Side-chain requirements of a minibinder for a Chloroflexota E3 ubiquitin transferase

The site examined here, on a RING-type E3 ubiquitin transferase from Chloroflexota, combines greasy helical surfaces with acidic and basic side chains and exposed loop backbone. A binder must cover the nonpolar parts without stranding polar groups, which give up their water on burial and need partners in return. All structures and binding effects described here are computational estimates, still to be confirmed by experiment.

Target sequence: MESSIPTSEATPKQPKQNYTPPLTKSITPTATPEVEALFLYSRGLNLFRAEKFIESVNAFSTLIKRMPNLAIAYKSRAAAYYHMEKFELAKKDIEQALLLDVDLGGAYLYLGLIHKKEGDIELAQKNLQMAVNLIHPIRETEELRIAESALGNLNK

Starting sequence of the 68-residue binder: DEEEEAEEELVDLIEELLLENGDGDPEVLARILRAIKEVLKSRKLNERVYRRLFSYFLKALFKIMMEN

The two are predicted to dock like this:
């Protein structure tokens, strides 16, 4: 293999529009709908973690347009709406997420958090308990911690 | 059945691969996803199984990116 290809390092300090990454990065990838969804979902999560919730909503909305039957995308957009205090938009997305996957624990988590914020303690407890029961303790640890903490704070 | 057991084995494999390679780099994750799809083709598993595994893959990605 010719390792002396004159293209420089892929991302020095100035990424190019048409930049040629290291040879191994760009040789053959053909984007499929699932790979594109993966990139959109990852972008939405990075924006969410950076607390750029408007941009996160936009990324998840693009994902939803391309894969409208992906329950976790609606749940993730609802989480961003929750942090923006757009509770009615969040509830709408939670409803859609649960229509697609009735056992999606993260959706019950955010519904419970919304009810807690709205002062509906009985509904908050019901939904937070459902989240605790459904959230996978190994694969979704942070959401489980949030659900358990919120549930415990209801009981003081 | 045999399809459900194969799915569970692939779920475990996905989790192991993500733990070993999971700094959350989407390009690495895309290669893992493509490899999983090739395994499904070689075992002649149907598209419904792939869609369930893809949903699981995104849940696992959520864990890695949000917990690290």
């Amino acid at each position: 293999m010719e390792s002396s290809i004159p293209t420089s390092e892929a991302t020095p300090k100035q990424p190019k529009q048409n930049y040629t990454p290291p040879l191994t990065k760009s040789i053959t990838p053909t984007a499929t709908p699932e790979v594109e969804a993966l990139f959109l979902y990852s972008r939405g999560l990075n924006l969410f973690r950076a607390e750029k919730f408007i941009e996160s909503v936009n990324a998840f909305s693009t994902l939803i347009k391309r894969m409208p039957n992906l329950a976790i995308a609606y749940k993730s957009r609802a989480a961003a709406y929750y942090h923006m205090e757009k509770f009615e938009l969040a509830k709408k997305d939670i409803e859609q997420a649960l229509l697609l996957d009735v056992d999606l624990g993260g959706a019950y988590l955010y519904l419970g958090l919304i009810h807690k914020k709205e002062g509906d303690i009985e509904l908050a407890q019901k939904n937070l308990q459902m989240a605790v029961n459904l959230i996978h303790p190994i694969r979704e640890t942070e959401e489980l911690r949030i659900a358990e903490s919120a549930l415990g704070n209801l009981n003081k | 059945d045999e399809e459900e057991e194969a799915e569970e084995e692939l779920v475990d494999l996905i989790e192991e691969l993500l733990l070993e390679n999971g700094d959350g780099d989407p390009e690495v994750l895309a290669r893992i996803l493509r490899a999983i799809k090739e395994v499904l083709k070689s075992r002649k598993l149907n598209e419904r199984v792939y869609r369930r595994l893809f949903s699981y893959f995104l849940k696992a990605l959520f864990k890695i990116m949000m917990e690290n």

The binder's third helix initially lays Phe54, Phe57, Leu58, Phe62, Met65 and Met66 along the target. Its second helix lies beside target residues 34 to 39, and its first reaches target Arg139. Each mutant is compared with the parent sequence, meaning the best design up to that point. Swaps always refer to binder residues.

(1) Glu27Arg ranks lower than the parent sequence. The second-helix glutamate only grazes target Lys25 and Phe39, and the mutant cannot be placed reliably on the target. Reversing a charge near a lysine could be unfavorable, but such faint contacts leave the cause uncertain.

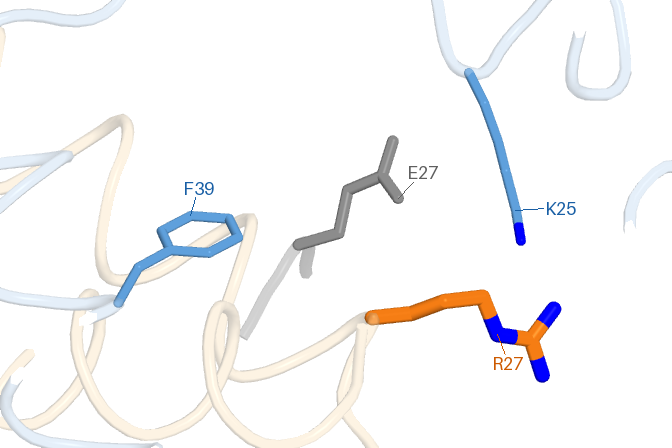
Glu27Arg, overlaid on the parent pose near target Lys25 and Phe39, with the old side chain gray, the new one orange and target residues blue. Throughout, dashed lines are the polar contacts of just the one model drawn; only those that persist from model to model count as bonds in the text.

(2) With Leu29Met, predicted affinity falls. Leu29, in the second helix, makes marginal contact with target Leu38, and the mutant has no dependable binding arrangement. Methionine is similarly nonpolar but more flexible, so it may support the helix less well; the contacts themselves offer no explanation.

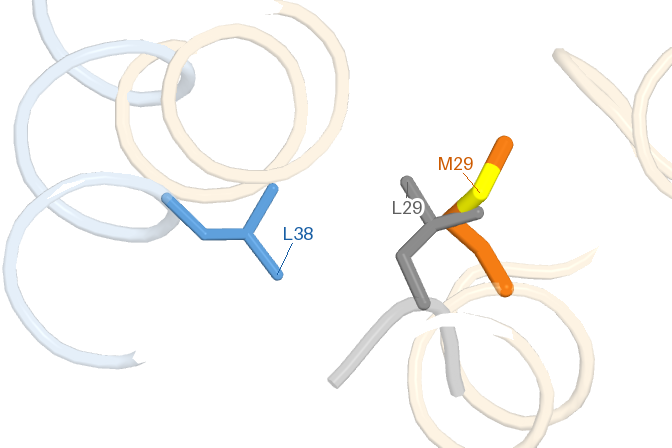
Leu29Met, overlaid on the parent pose beside target Leu38.

(3) Glu67Met causes the modelled interface to deteriorate. At the end of the third helix, Glu67 rests against target Thr141 and hydrogen-bonds to the backbone of Thr141 and Glu142. Methionine cannot reproduce those bonds, and the mutant's placement becomes uncertain, suggesting that this position needs a polar group.

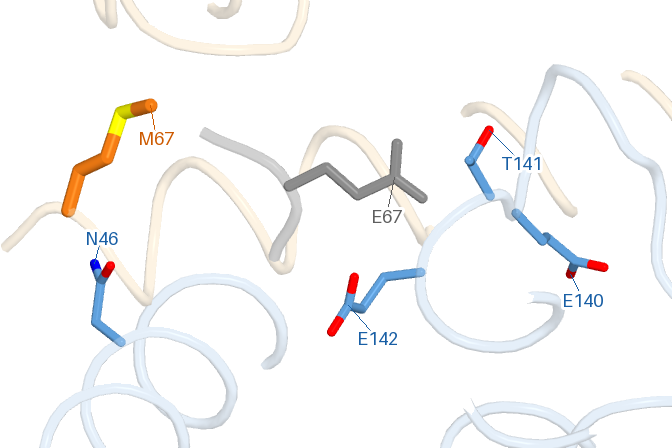
Glu67Met, overlaid on the parent pose with target Asn46, Glu140, Thr141 and Glu142.

(4) Lys63Asn raises predicted affinity. The third-helix lysine lies against target Ile138 and Arg139 and bonds to the Ile138 backbone, whereas asparagine bonds to the backbone of target Glu142 and Glu143. Its short amide, both donor and acceptor, plausibly suits exposed backbone better. The gain comes although binder Met65 leaves target Ser42 and Asn46, and binder Glu67 loses its bond to Glu142. This mutant becomes the parent sequence.

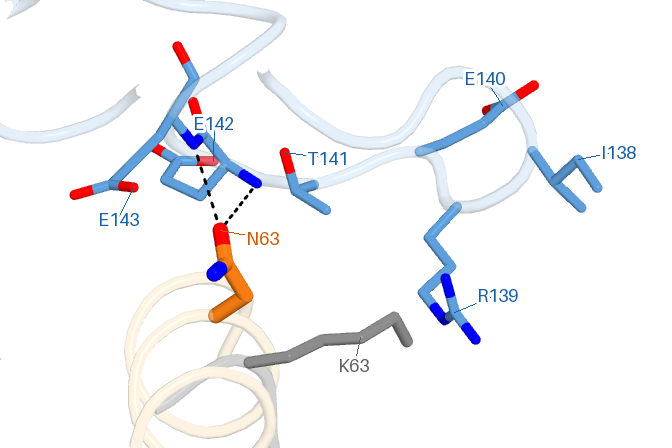
Lys63Asn beside target residues Ile138 through Glu143.

(5) Glu15Arg + Ala30Val + Phe54Met ranks far lower, and no credible complex emerges. In the parent, Glu15 forms a salt bridge with target Arg139, Ala30 sits against target Val35, and Phe54 covers target Glu34, Ala37, Met67 and Leu70. Charge repulsion, crowding by valine and loss of the aromatic ring are all possible causes, which this mutant cannot separate.

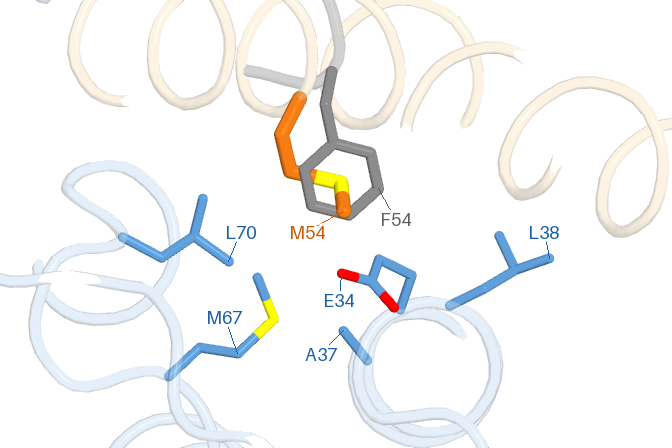
Phe54Met among target Glu34, Ala37, Leu38, Met67 and Leu70.

(6) Predicted affinity drops for Glu15Tyr + Pro26Tyr + Met66Arg. Tyrosine cannot keep the Glu15 salt bridge to target Arg139, and a bulky ring replaces the proline resting on target Phe39. Met66, which lies against target Phe48 and Arg49, becomes a positive charge near another. Any of these might explain why the binder finds no well-defined position.

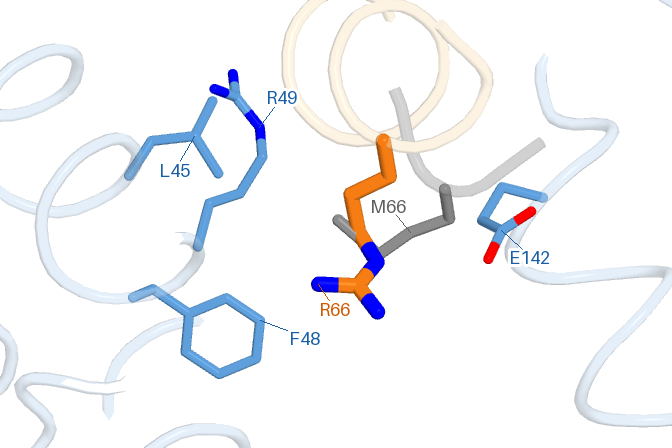
Met66Arg with target Leu45, Phe48, Arg49 and Glu142.

(7) For Phe54Leu + Tyr56His + Glu67Asn, the modelled interface deteriorates. Among these third-helix positions, Leu54 keeps target Met67 and Leu70 but no longer reaches Glu34 or Ala37, and His56 loses the tyrosine's hydrogen bond and packing with target Arg139. Asn67, in contrast, bonds to target Thr141 and Arg145, where glutamate by now makes only slight contact with the target. Binder Leu58 and Asn63 also gain contacts, but the losses from the smaller side chains apparently weigh more.

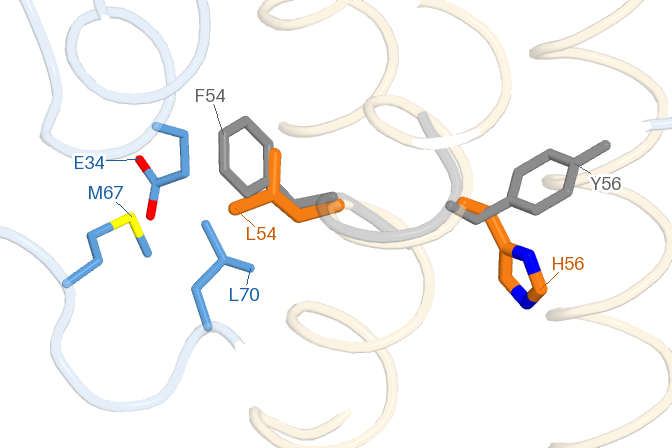
Phe54Leu and Tyr56His, with the parent binder overlaid on the new pose, and target Glu34, Met67 and Leu70.

(8) Pro26Glu + Ser55Asp + Lys59Phe leaves predicted affinity about level. Each new side chain keeps its predecessor's partner: Glu26 rests on target Phe39, Asp55 skims target Leu70, and Phe59 lies on target Ile72. Binder Ala30, Arg51 and Asn63 pick up contacts without a net benefit, and the parent sequence is retained.

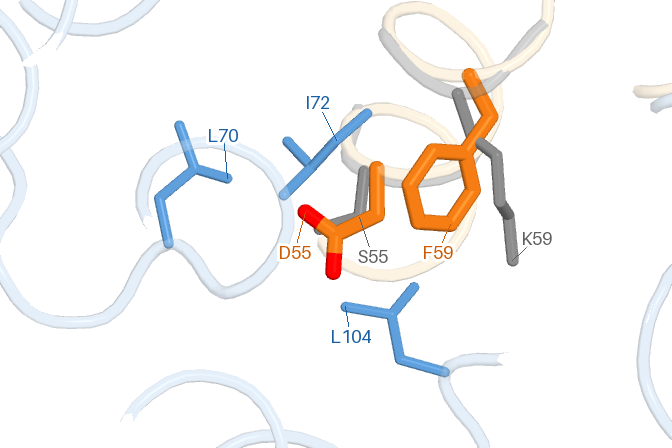
Lys59Phe and Ser55Asp near target Leu70, Ile72 and Leu104.

(9) Glu15Asp + Leu29Ile + Arg34Tyr sharply lowers predicted affinity, leaving the binder's position unresolved. Aspartate keeps the charge of Glu15 but may fall short of target Arg139. Isoleucine adds branching near the backbone at position 29, where leucine now packs against target Leu38, and tyrosine removes a charge that lies just within reach of target Val35. No single swap can be blamed.

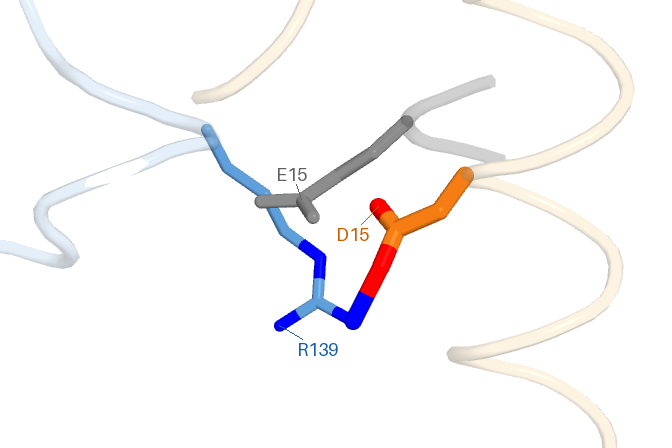
Glu15Asp facing target Arg139.

(10) On its own, Phe54Leu ranks lower, with no trustworthy placement of the binder. The parent's ring spans target Glu34, Ala37, Met67 and Leu70, and in mutant 7 leucine reaches only part of that patch. This isolated swap suggests that the position needs the breadth of phenylalanine as well as its hydrophobicity.

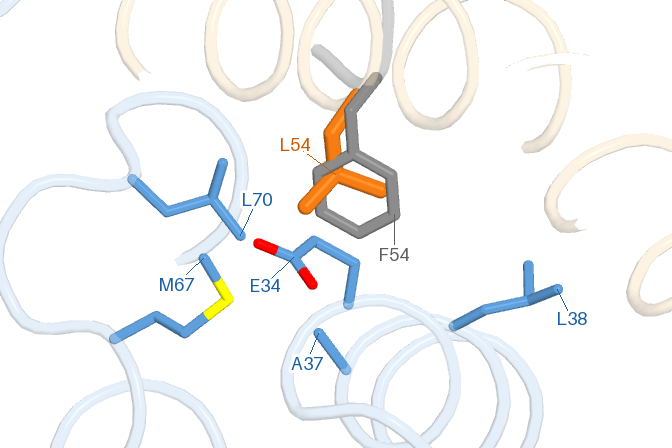
Phe54Leu against target Glu34, Ala37, Leu38, Met67 and Leu70.

(11) Predicted affinity declines with Leu61Asn. The third-helix leucine lies on target Leu45, whereas asparagine meets target Leu38 as the binder shifts. Binder Tyr50, Arg51 and Ser55 gain contacts, but Phe62 leaves target Glu143, and Met65 loses both target Leu45 and its backbone bond to target Arg49. A polar amide seems unable to hold the helix on this greasy surface.

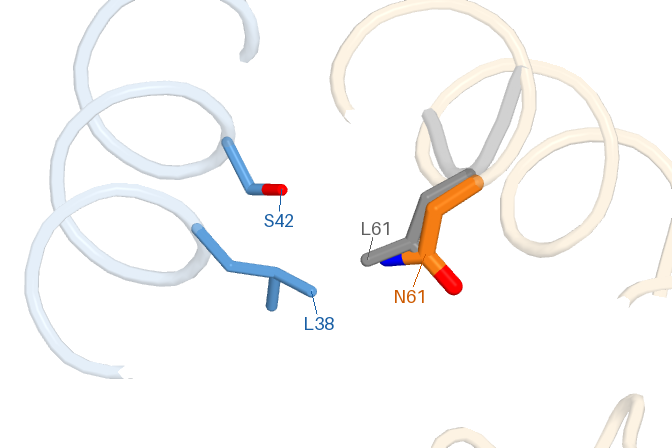
Leu61Asn, with the parent binder overlaid on the new pose, near target Leu38 and Ser42.

(12) Pro26Asp + Ser55Asp + Phe62Trp improves the modelled interface greatly. Phe62 touches target Leu45 and Glu143; tryptophan keeps both, extends to target Phe48, Ser76 and Ala79, and hydrogen-bonds to Glu143, as its ring NH allows. Asp26 stays on target Phe39 and adds a bond to target Ser42, while Asp55 remains peripheral. Binder Leu58 and Leu61 also gain interactions with target Tyr41. Fuller occupation of the pocket by tryptophan is an attractive explanation, but its share cannot be separated from that of the aspartates. All three swaps pass into the parent sequence.

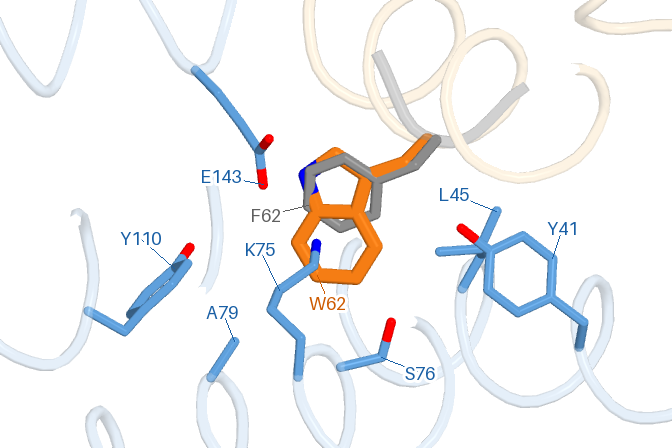
Phe62Trp among target Tyr41, Leu45, Lys75, Ser76, Ala79, Tyr110 and Glu143.

(13) Leu33Ile + Lys37Arg + Glu67Asn ranks below this new parent. In the second helix, Ile33 keeps target Val35 and Leu38 but loses Glu34, and Arg37 fails to maintain the lysine's salt bridge to that same glutamate. The bond from binder Asp26 to target Ser42 and the salt bridge from binder Lys59 to target Glu140 also disappear. Asn67 again bonds to target Thr141 and Arg145, apparently without making up for these losses.

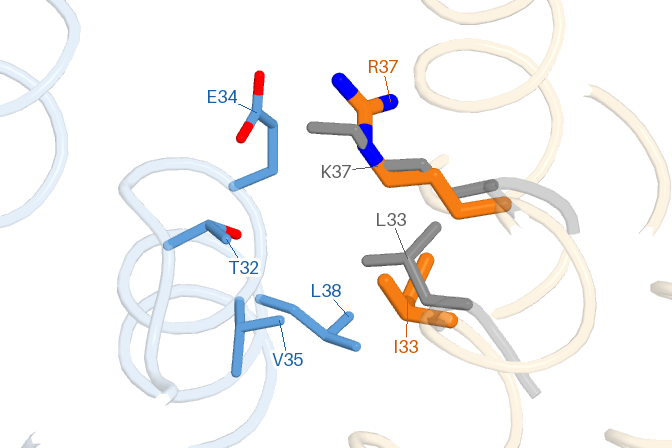
Leu33Ile and Lys37Arg near target Thr32, Glu34, Val35 and Leu38.

(14) Lys59Phe makes predicted affinity fall steeply, and no convincing complex is obtained. In this parent, the lysine both lies on target Ile72 and pairs with target Glu140, which phenylalanine cannot do. The same swap is tolerated in mutant 8, alongside other swaps and in a parent lacking that salt bridge. Its cost therefore seems to depend on the surrounding interface.

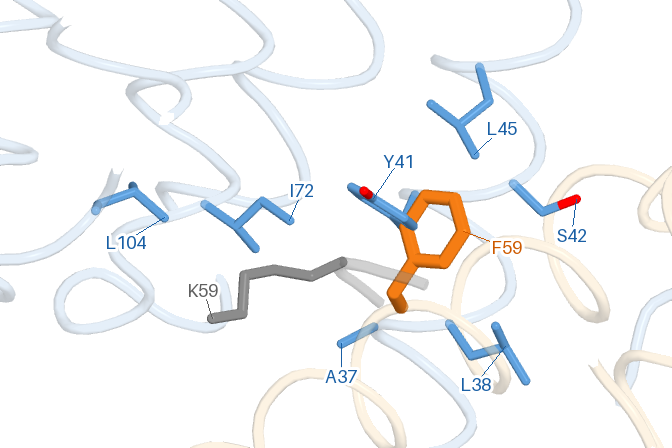
Lys59Phe, overlaid on the parent pose with target Ala37, Leu38, Tyr41, Ser42, Leu45, Ile72 and Leu104.

(15) The modelled interface deteriorates severely with Glu27Val + Leu58Ala + Leu61Arg, and the docking geometry becomes unreliable. Glu27 merely brushes target Phe39, but Leu58 packs against target Tyr41, Leu70 and Ile72, and Leu61 against Tyr41 and Leu45. Opening a cavity and introducing a charge in this nonpolar center are the likeliest causes, though neither is isolated.

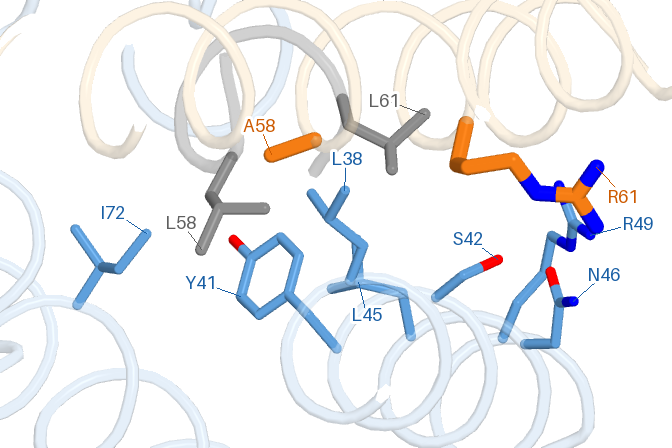
Leu58Ala and Leu61Arg with target Leu38, Tyr41, Ser42, Leu45, Asn46, Arg49 and Ile72.

(16) Predicted affinity rises with Lys37Arg + Glu67Asn + Asn68Gln. Here Arg37 preserves the salt bridge to target Glu34, and the terminal Gln68, like asparagine, scarcely meets target Arg49. Asn67 replaces glancing contacts with bonds to target Thr141 and Arg145 and packing on Glu142. Binder Trp62 moves its hydrogen bond from target Glu143 to Glu142 and leaves Ala79, while Asn63 exchanges the backbone of target Glu143 for that of Arg139 and Thr141. This rearranged polar network may underlie the gain, although Asn67 also occurs in lower-ranking mutants and is never tested alone. Mutant 13 differs by carrying Leu33Ile and lacking Asn68Gln, which makes the isoleucine a suspect there without proving its role. The three swaps are carried forward.

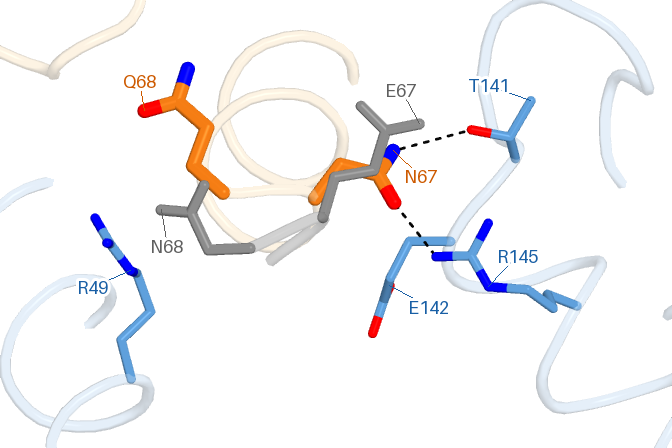
Glu67Asn and Asn68Gln beside target Arg49, Thr141, Glu142 and Arg145.

(17) Glu27Trp ranks essentially level with the parent sequence, which is kept. Glu27 has no persistent target partner here, while tryptophan reaches target Pro21. This added packing lies outside the main site and appears to contribute little.

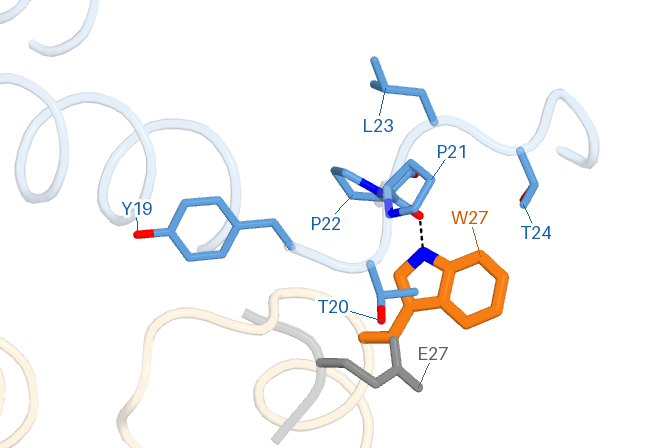
Glu27Trp beside target residues Tyr19 through Thr24.

The best design overall is mutant 16, which carries Pro26Asp + Lys37Arg + Ser55Asp + Phe62Trp + Lys63Asn + Glu67Asn + Asn68Gln. It ranks far higher than the starting design, and its interface is predicted with confidence.

Final sequence: DEEEEAEEELVDLIEELLLENGDGDDEVLARILRAIREVLKSRKLNERVYRRLFDYFLKALWNIMMNQ

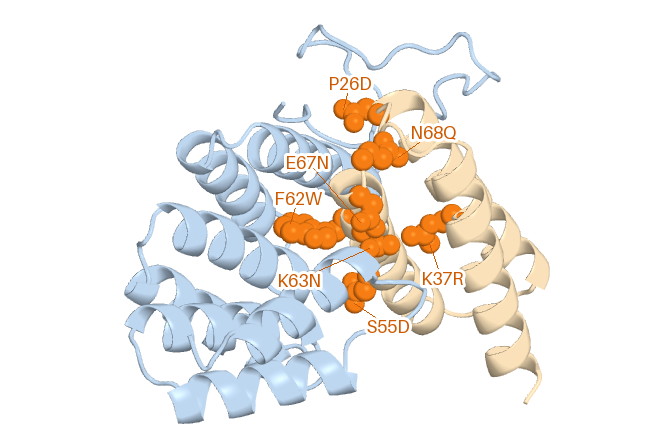
The final complex, with the target pale blue, the binder pale orange and side chains that differ from the start as orange spheres.

For this target, the predictions favor a broad nonpolar face on the binder's third helix. Phe54 covers the patch around target Met67 and Leu70, Leu58 and Leu61 meet target Tyr41 and its neighbors, and Phe57, Met65 and Met66 extend the surface. At position 62, the best designs have tryptophan, which supplies both bulk and a hydrogen-bond donor between target Leu45, Phe48, Ser76 and the nearby glutamates.

Around this face, the predictions favor polar partners. Asparagine at 63, the one isolated improvement, engages the backbone around target residues 139 to 142, and asparagine at 67 reaches target Thr141 and Arg145. The best design also sets Glu15 against target Arg139, Asp26 against target Ser42, Arg37 against target Glu34 and Lys59 between target Ile72 and Glu140, although most of these assignments rest on combined swaps. The modelled results argue against shrinking Phe54, making position 61 polar, putting methionine at 29 or 67 or arginine at 27, and replacing Lys59 with phenylalanine once it pairs with target Glu140.